# Fitting a minibinder to ribosomal protein S30

How does a small helical protein grip a surface that offers serines, a glutamine and arginines alongside proline and alanine? It must satisfy polar groups that would otherwise bond to water while covering small nonpolar patches. That is the problem at this site on 30S ribosomal protein S30 from Cytophagales.

Target sequence: MQHSVDNIKMDIQTVGFSESPAIIAQVESELRRVMRFRQDIVAADVYLHEEGSNPENNKTVRWRLGIPGKDLFAEGSGPSWSSSLRDASEKLKRQFVD

Starting binder, 74 residues: MTLEEVKKEILREILDLAEEQVDLYPEGSPAEVELEKEYNKAYNAVVAAKSVEEARRILKEFIEALERIKAKAQ

Modelled complex:
């Protein structure tokens, strides 16, 4: 489902669970944190996948960030969306130095 | 203030409180997982709330839940 974060289009897709206002707000907040470190993001796609068989690591987040000239990709996982989102965004931020 | 305006303020408060408190806990810890469950419950309940009184009660209950999680984590 498409959202707008500070004039950036973000698409959120969920697999294995129903999208809710609470998770959308978490994802938007994490994108805003990432945007503090990179001002030229023009689009974002976020894929949230929940599997029910491993509670310690059953939530996976994949980011694609569109920036001028290329896309950046990262994946994170954990037992909560907060930890999975943070894991993925830290990997994105490591790519900003390059 | 309209119901929707009050709900927007309360939703912002719930998110801000959750994000502030999550930093107290190790990523993926039981306290963080419990906090996220309480955040999800409260946020979604306020979105569905049909009165200012209901929305304010949900916020109060969420704050109480945050205090219990913090006390258990010491």
């Amino acid at each position: 489902m498409q959202h707008s974060v500070d004039n950036i289009k973000m698409d959120i897709q969920t697999v294995g669970f129903s999208e809710s206002p609470a998770i959308i707000a978490q994802v938007e907040s994490e994108l805003r944190r990432v945007m503090r470190f990179r001002q030229d993001i023009v689009a974002a796609d976020v894929y949230l996948h929940e599997e029910g068989s491993n509670p310690e690591n059953n939530k996976t987040v994949r980011w694609r960030l569109g920036i001028p000239g290329k896309d950046l990709f990262a994946e994170g996982s954990g037992p909560s969306w907060s930890s999975s989102l943070r894991d993925a965004s830290e990997k994105l931020k490591r790519q900003f130095v390059d | 203030m309209t119901l929707e305006e009050v709900k927007k303020e309360i939703l912002r408060e719930i998110l801000d409180l959750a994000e502030e408190q999550v930093d107290l806990y190790p990523e993926g810890s039981p306290a963080e997982v419990e906090l996220e469950k309480e955040y999800n419950k409260a946020y979604n309940a306020v979105v569905a709330a049909k009165s200012v009184e209901e929305a304010r009660r949900i916020l109060k209950e969420f704050i109480e839940a945050l205090e219990r999680i913090k006390a258990k984590a010491q």

All structures and binding changes here come from computation, not laboratory measurement. Each step alters the binder, beginning with the starting design as the running best.

## Step 1: G28N and E36D

The G28N/E36D variant shows greatly improved predicted binding. In a binder loop, Gly28 only grazes the target's Pro79 and Ser83, whereas Asn28 rests against the proline and hydrogen-bonds to the serine.

On binder helix 2, Asp36 keeps Glu36's hydrogen bonds to the target's Gln26 and the backbone of Trp81 and Ser82. It gives up packing against Trp81 but adds a bond to Ser82's side chain. Either swap could drive the gain, and both carry forward.

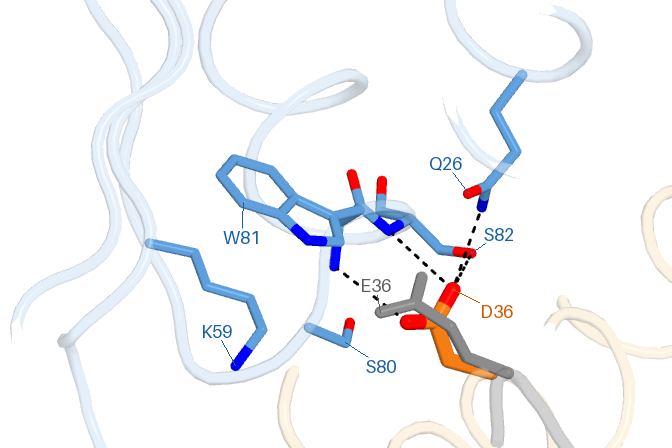
E36D near target Gln26, Ser80, Trp81 and Ser82, with the old side chain gray, the new orange and target residues blue. The close-ups each come from a single predicted structure, whose polar contacts are dashed; only those that persist from model to model count as bonds in the text.

## Step 2: D23G and D36A

Here's my read on D23G with D36A: probably a large loss in affinity. No reliable bound structure emerges. The swaps remove the carboxylates behind Asp36's hydrogen bonds and helix 1 Asp23's salt bridge to target Arg86, and their effects cannot be separated.

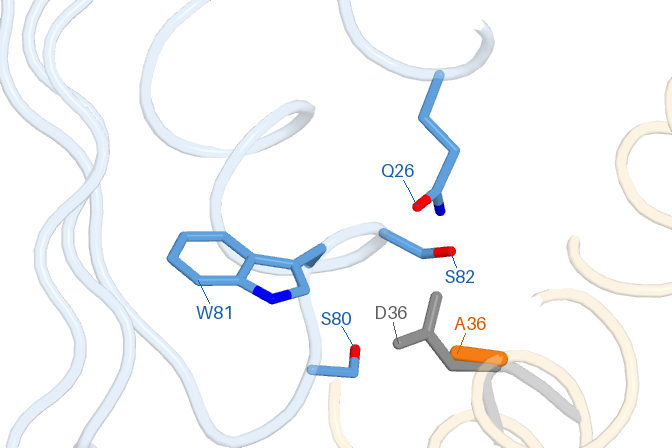
D36A overlaid on the earlier pose, near target Gln26, Ser80, Trp81 and Ser82.

## Step 3: E19H and E32A

When E19H and E32A enter the running best, predicted binding weakens sharply. On helix 1, His19 keeps Glu19's hydrogen bond to target Ser29 but lacks the negative charge to pair with Arg33. On helix 2, Ala32 loses Glu32's contact with target Ser83. Either loss may matter.

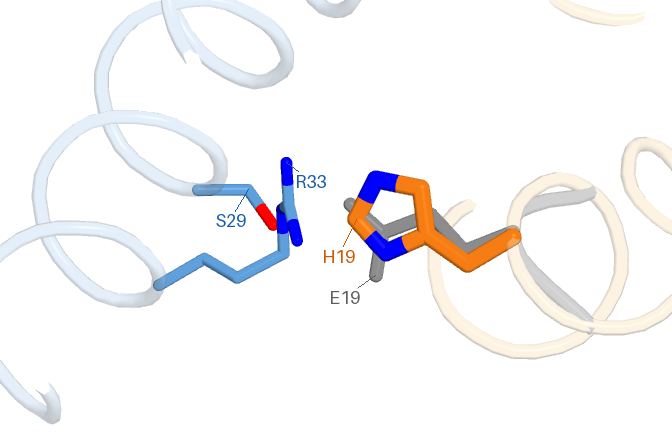
E19H near target Ser29 and Arg33.

## Step 4: N44Q

With N44Q in place, the binder is predicted to fall far below the running best. Asn44, on helix 2, hydrogen-bonds to the backbone of target Ala22. Glutamine offers the same amide on a longer arm, yet the complex becomes uncertain, suggesting that reach matters.

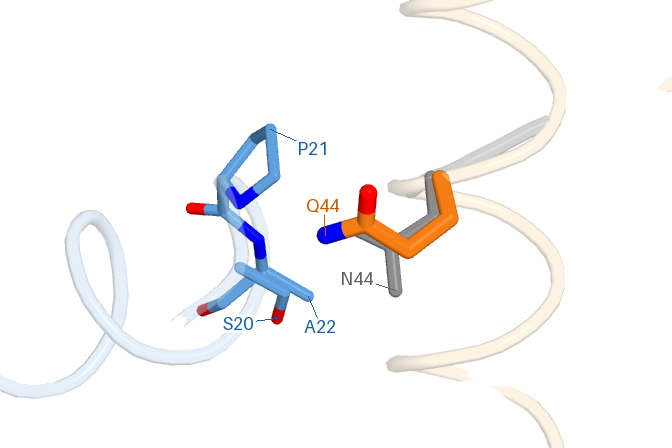
N44Q overlaid on the earlier pose, near target Ser20, Pro21 and Ala22.

## Step 5: D36Q and Y43W

For D36Q with Y43W, the predicted outcome is a large loss of affinity. The binder docks differently. Gln36 abandons the aspartate's hydrogen bonds and lies against target Arg36. Tyr43, on helix 2, covers target Pro21, Ala22 and Ala25, but Trp43 meets Phe96 and Val97 instead. Lost charge or added bulk could be responsible.

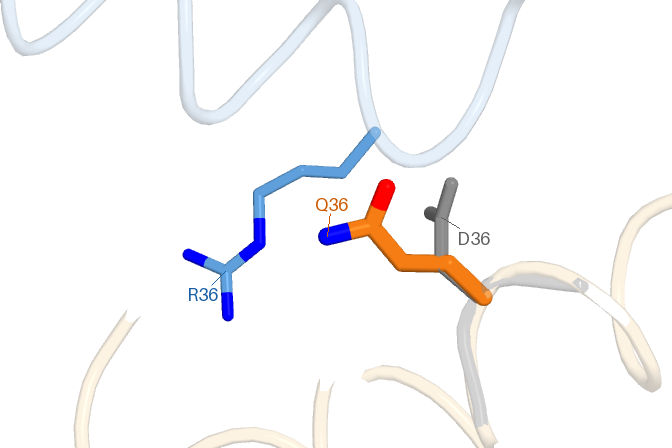
D36Q near target Arg36, with the old binder overlaid on the new pose.

## Step 6: A71E

With the running best as baseline, A71E leaves predicted affinity about level. Neither side chain at this helix 3 position holds a contact with the target, which probably explains the tolerance. The swap is not kept.

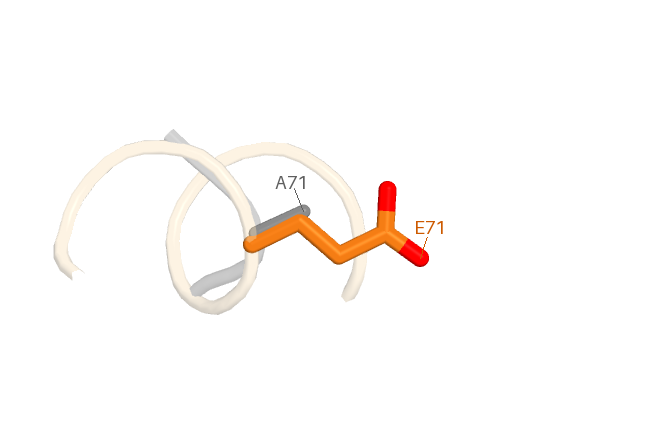
A71E, with no target residue close enough to draw.

## Step 7: D23E and V33I

The D23E/V33I variant shows reduced predicted binding. Glu23 preserves the salt bridge to target Arg86, and Ile33, on helix 2, sits against target Pro79 as valine does. Both side chains grow, but the contacts do not explain the decline.

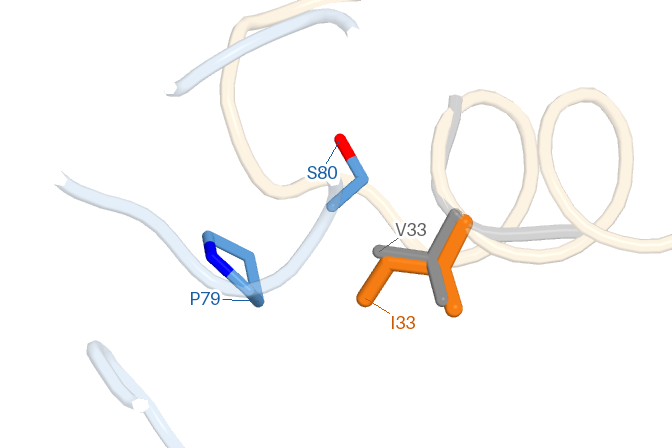
V33I near target Pro79 and Ser80.

## Step 8: L15I and Y43R

My read on L15I with Y43R: probably a steep drop in affinity. The model finds no convincing placement. Leu15, on helix 1, only brushes target Ala25 and Ser29, while Tyr43 covers a nonpolar patch. Charged arginine seems poorly suited to that patch, though isoleucine may share the blame.

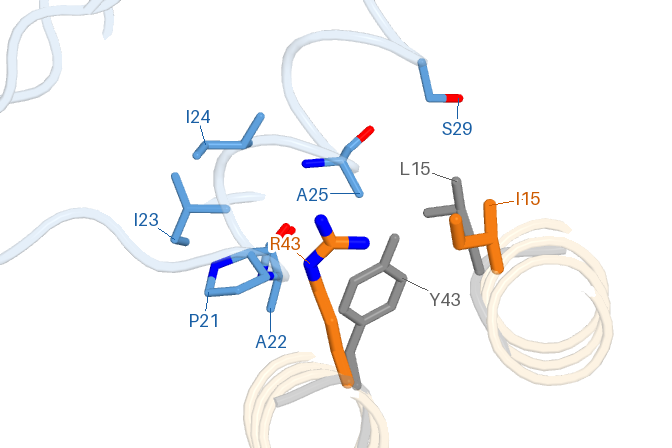
Y43R and L15I overlaid on the earlier pose, near target Pro21, Ala22, Ala25 and Ser29.

## Step 9: L15D

When L15D is introduced, predicted binding is greatly weakened, and the docking becomes unreliable. Leucine's contact with target Ala25 and Ser29 is slight, so the cost may come from placing a charge at the interface's edge or from disturbing the binder's helix.

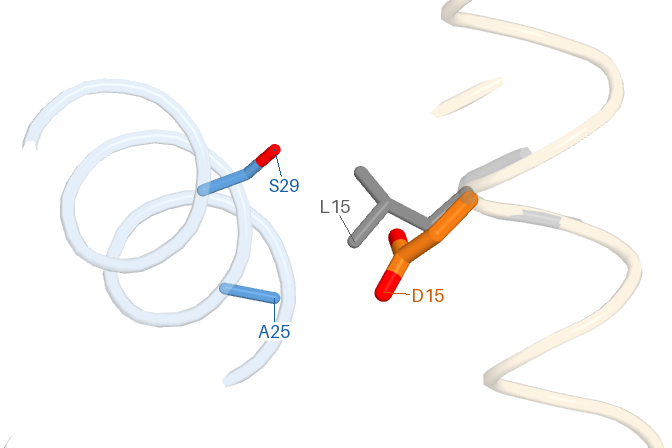
L15D overlaid on the earlier pose, near target Ala25 and Ser29.

## Step 10: V33S

With V33S in place, the modelled binder badly underperforms the running best. Valine nestles against target Pro79, whereas serine merely skims Pro79 and Ser80. The proline ring likely needs a nonpolar partner large enough to cover it.

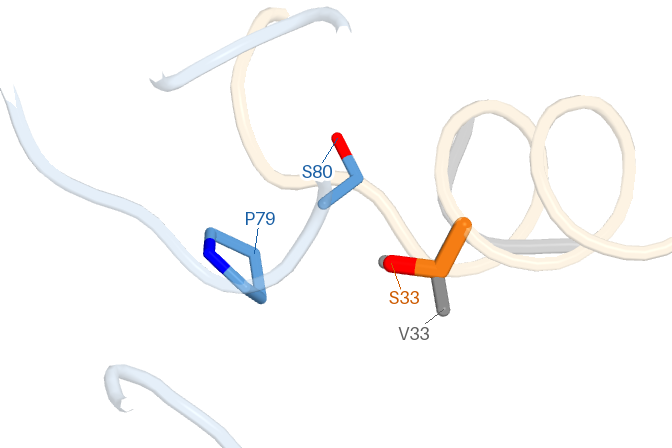
V33S near target Pro79 and Ser80.

## Step 11: N44E

For N44E, the prediction is a large loss of affinity, with no trustworthy complex. Glutamate, like glutamine, is longer than asparagine. Both results suggest that bonding to the target's Ala22 backbone calls for a short side chain.

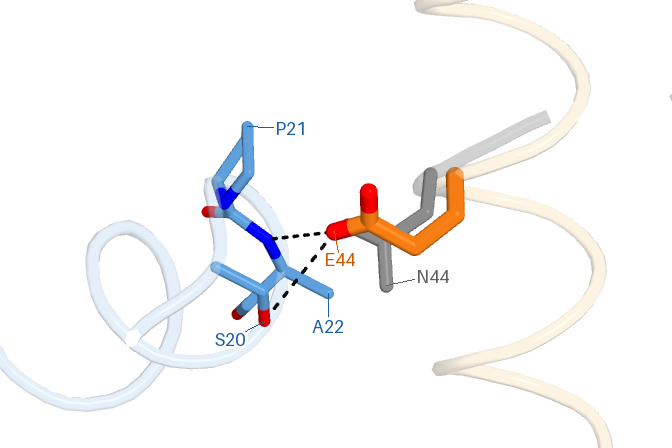
N44E near target Ser20, Pro21 and Ala22.

## Step 12: L15S

Against the running best, L15S keeps predicted affinity near baseline. Ser15 makes no lasting target contact. Elsewhere, the binder's Glu32 trades packing on target Ser83 for hydrogen bonds to Ser80 and Ser82, and its Asn40 bonds to target Gln26. Meanwhile, Asp23 loses its salt bridge and Tyr39 its bond to the target backbone.

Leucine thus seems dispensable, pointing to aspartate itself as the problem in step 9. Leu15 stays.

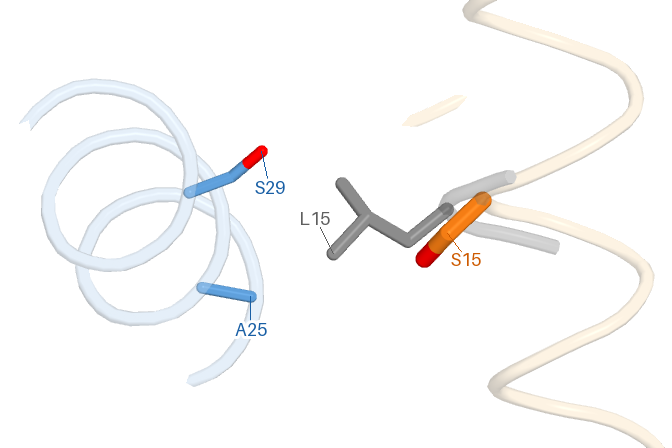
L15S near target Ala25 and Ser29.

## Step 13: D23N and Y43W

The D23N/Y43W variant shows much weaker predicted binding and no dependable bound structure. Asparagine removes the charge that pairs with target Arg86, and tryptophan may crowd the patch around target Ala22. Both designs containing Trp43 fare badly, but neither isolates it.

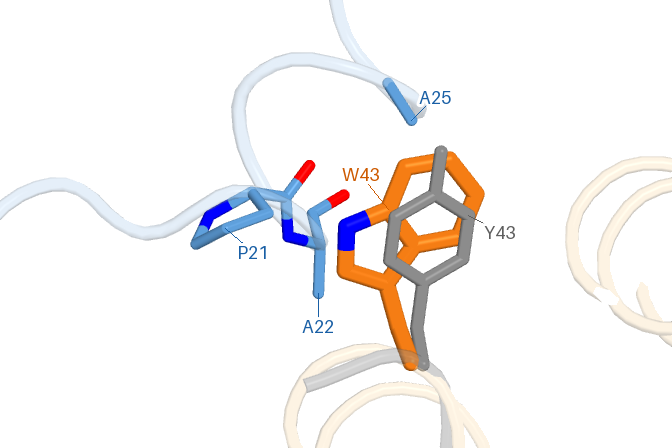
Y43W overlaid on the earlier pose, near target Pro21, Ala22 and Ala25.

## Step 14: Y39F

Here's my read on Y39F: probably a gain in affinity. Removing the hydroxyl from this helix 2 residue sacrifices a hydrogen bond to the target's Ala22 backbone, but the ring still lies against Ala22 and Gln26. The binder's Glu32 now bonds to target Ser82, and its Asn40 to Gln26. Losing the hydroxyl may let these neighbors settle better. Phe39 joins the running best.

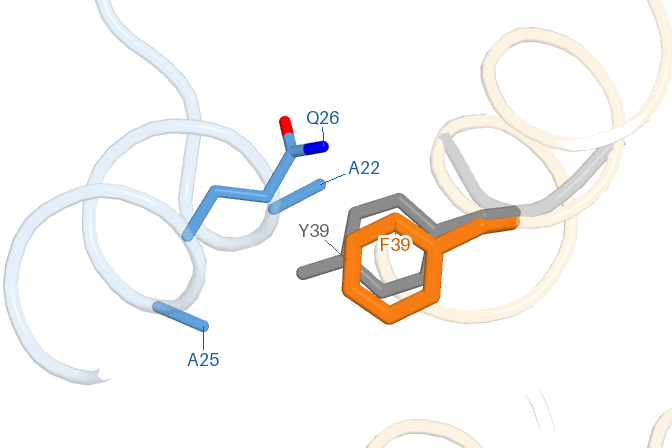
Y39F near target Ala22, Ala25 and Gln26.

## Step 15: D36E

When D36E restores the original glutamate, predicted binding falls steeply. Glu36 retains aspartate's hydrogen bonds and adds packing against target Trp81, while binder Leu15 settles against target Ser29. However, the bonds just gained by Glu32 and Asn40 disappear. The longer side chain plausibly shifts the interface, which supports a role for Asp36 in step 1.

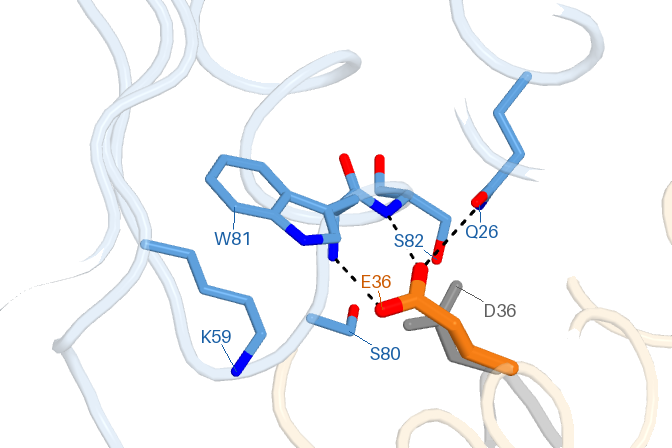
D36E near target Gln26, Ser80, Trp81 and Ser82.

## Step 16: N40Q

With N40Q in place, the binder is predicted to outbind the running best. On helix 2, Gln40 keeps asparagine's contact with target Ala22 and its hydrogen bond to Gln26, and also reaches Ile23. The extra methylene, costly at position 44, seems to find useful nonpolar surface here. Gln40 carries forward.

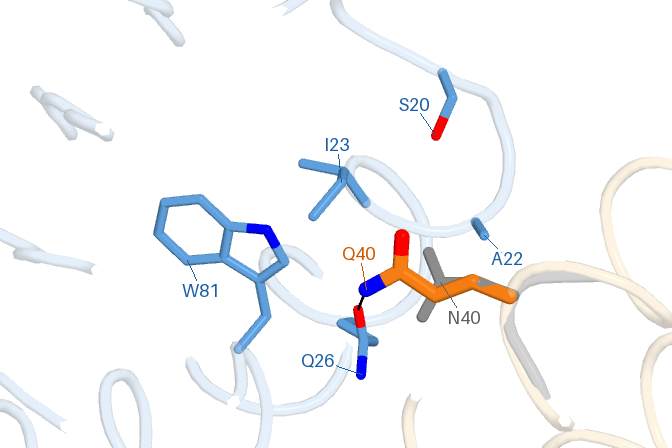
N40Q near target Ala22, Ile23 and Gln26.

## Step 17: Y43V

For Y43V, the predicted outcome is a large loss of affinity. Valine still touches target Pro21 and Ala22 but no longer reaches Ala25, and binder Gln40 loses contact with target Ile23. Nonpolar character alone seems insufficient; the patch probably needs the ring's breadth.

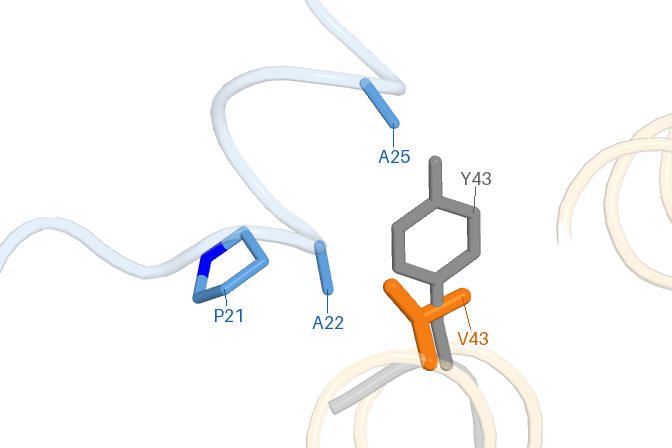
Y43V near target Pro21, Ala22 and Ala25.

## Step 18: E19P

Relative to the running best, E19P lowers predicted affinity. Proline loses both the hydrogen bond to target Ser29 and the salt bridge to Arg33, and may also strain helix 1. New packing between binder Leu15 and target Ala25 apparently does not compensate.

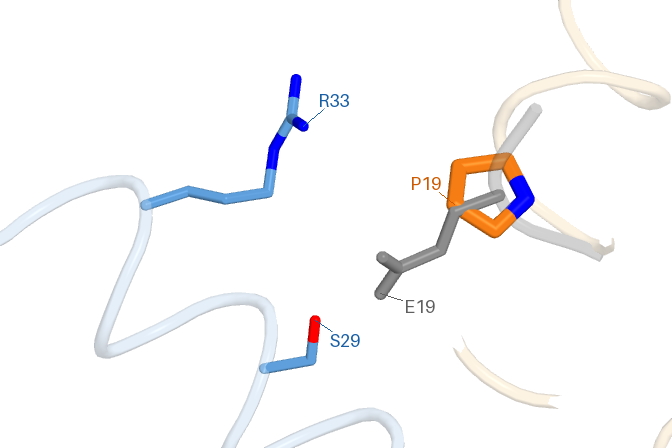
E19P near target Ser29 and Arg33.

## What this target wants

The best design combines G28N, E36D, Y39F and N40Q. It has a confidently modelled interface and far better predicted binding than the start.

Final sequence: MTLEEVKKEILREILDLAEEQVDLYPENSPAEVELDKEFQKAYNAVVAAKSVEEARRILKEFIEALERIKAKAQ

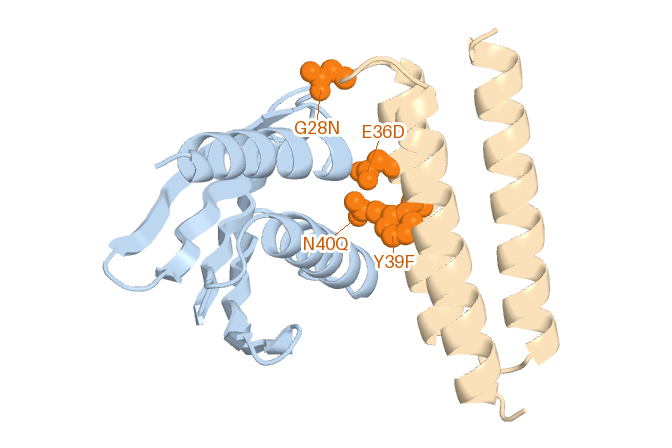
The final complex, with the target pale blue, the binder pale orange and changed side chains as orange spheres.

The predictions favor an interface carried mainly by binder helix 2. Facing the target's Pro21–Gln26 stretch, they favor phenylalanine at 39, glutamine at 40, tyrosine at 43 and asparagine at 44, with Val47 against Pro21. Facing its Pro79–Ser83 stretch, they favor a short acid at 36 and nonpolar valine at 33, with Asn28 and Glu32 bonding to the serines. On helix 1, glutamate at 19 suits the target's Ser29 and Arg33.

The predictions argue against longer side chains at 36 and 44, valine at 43, serine at 33, aspartate at 15 and proline at 19. Evidence against changing Asp23, or putting tryptophan or arginine at 43, comes only from paired swaps. Throughout, length matters alongside chemistry: a single added methylene is favored at 40 and strongly disfavored at 36 and 44.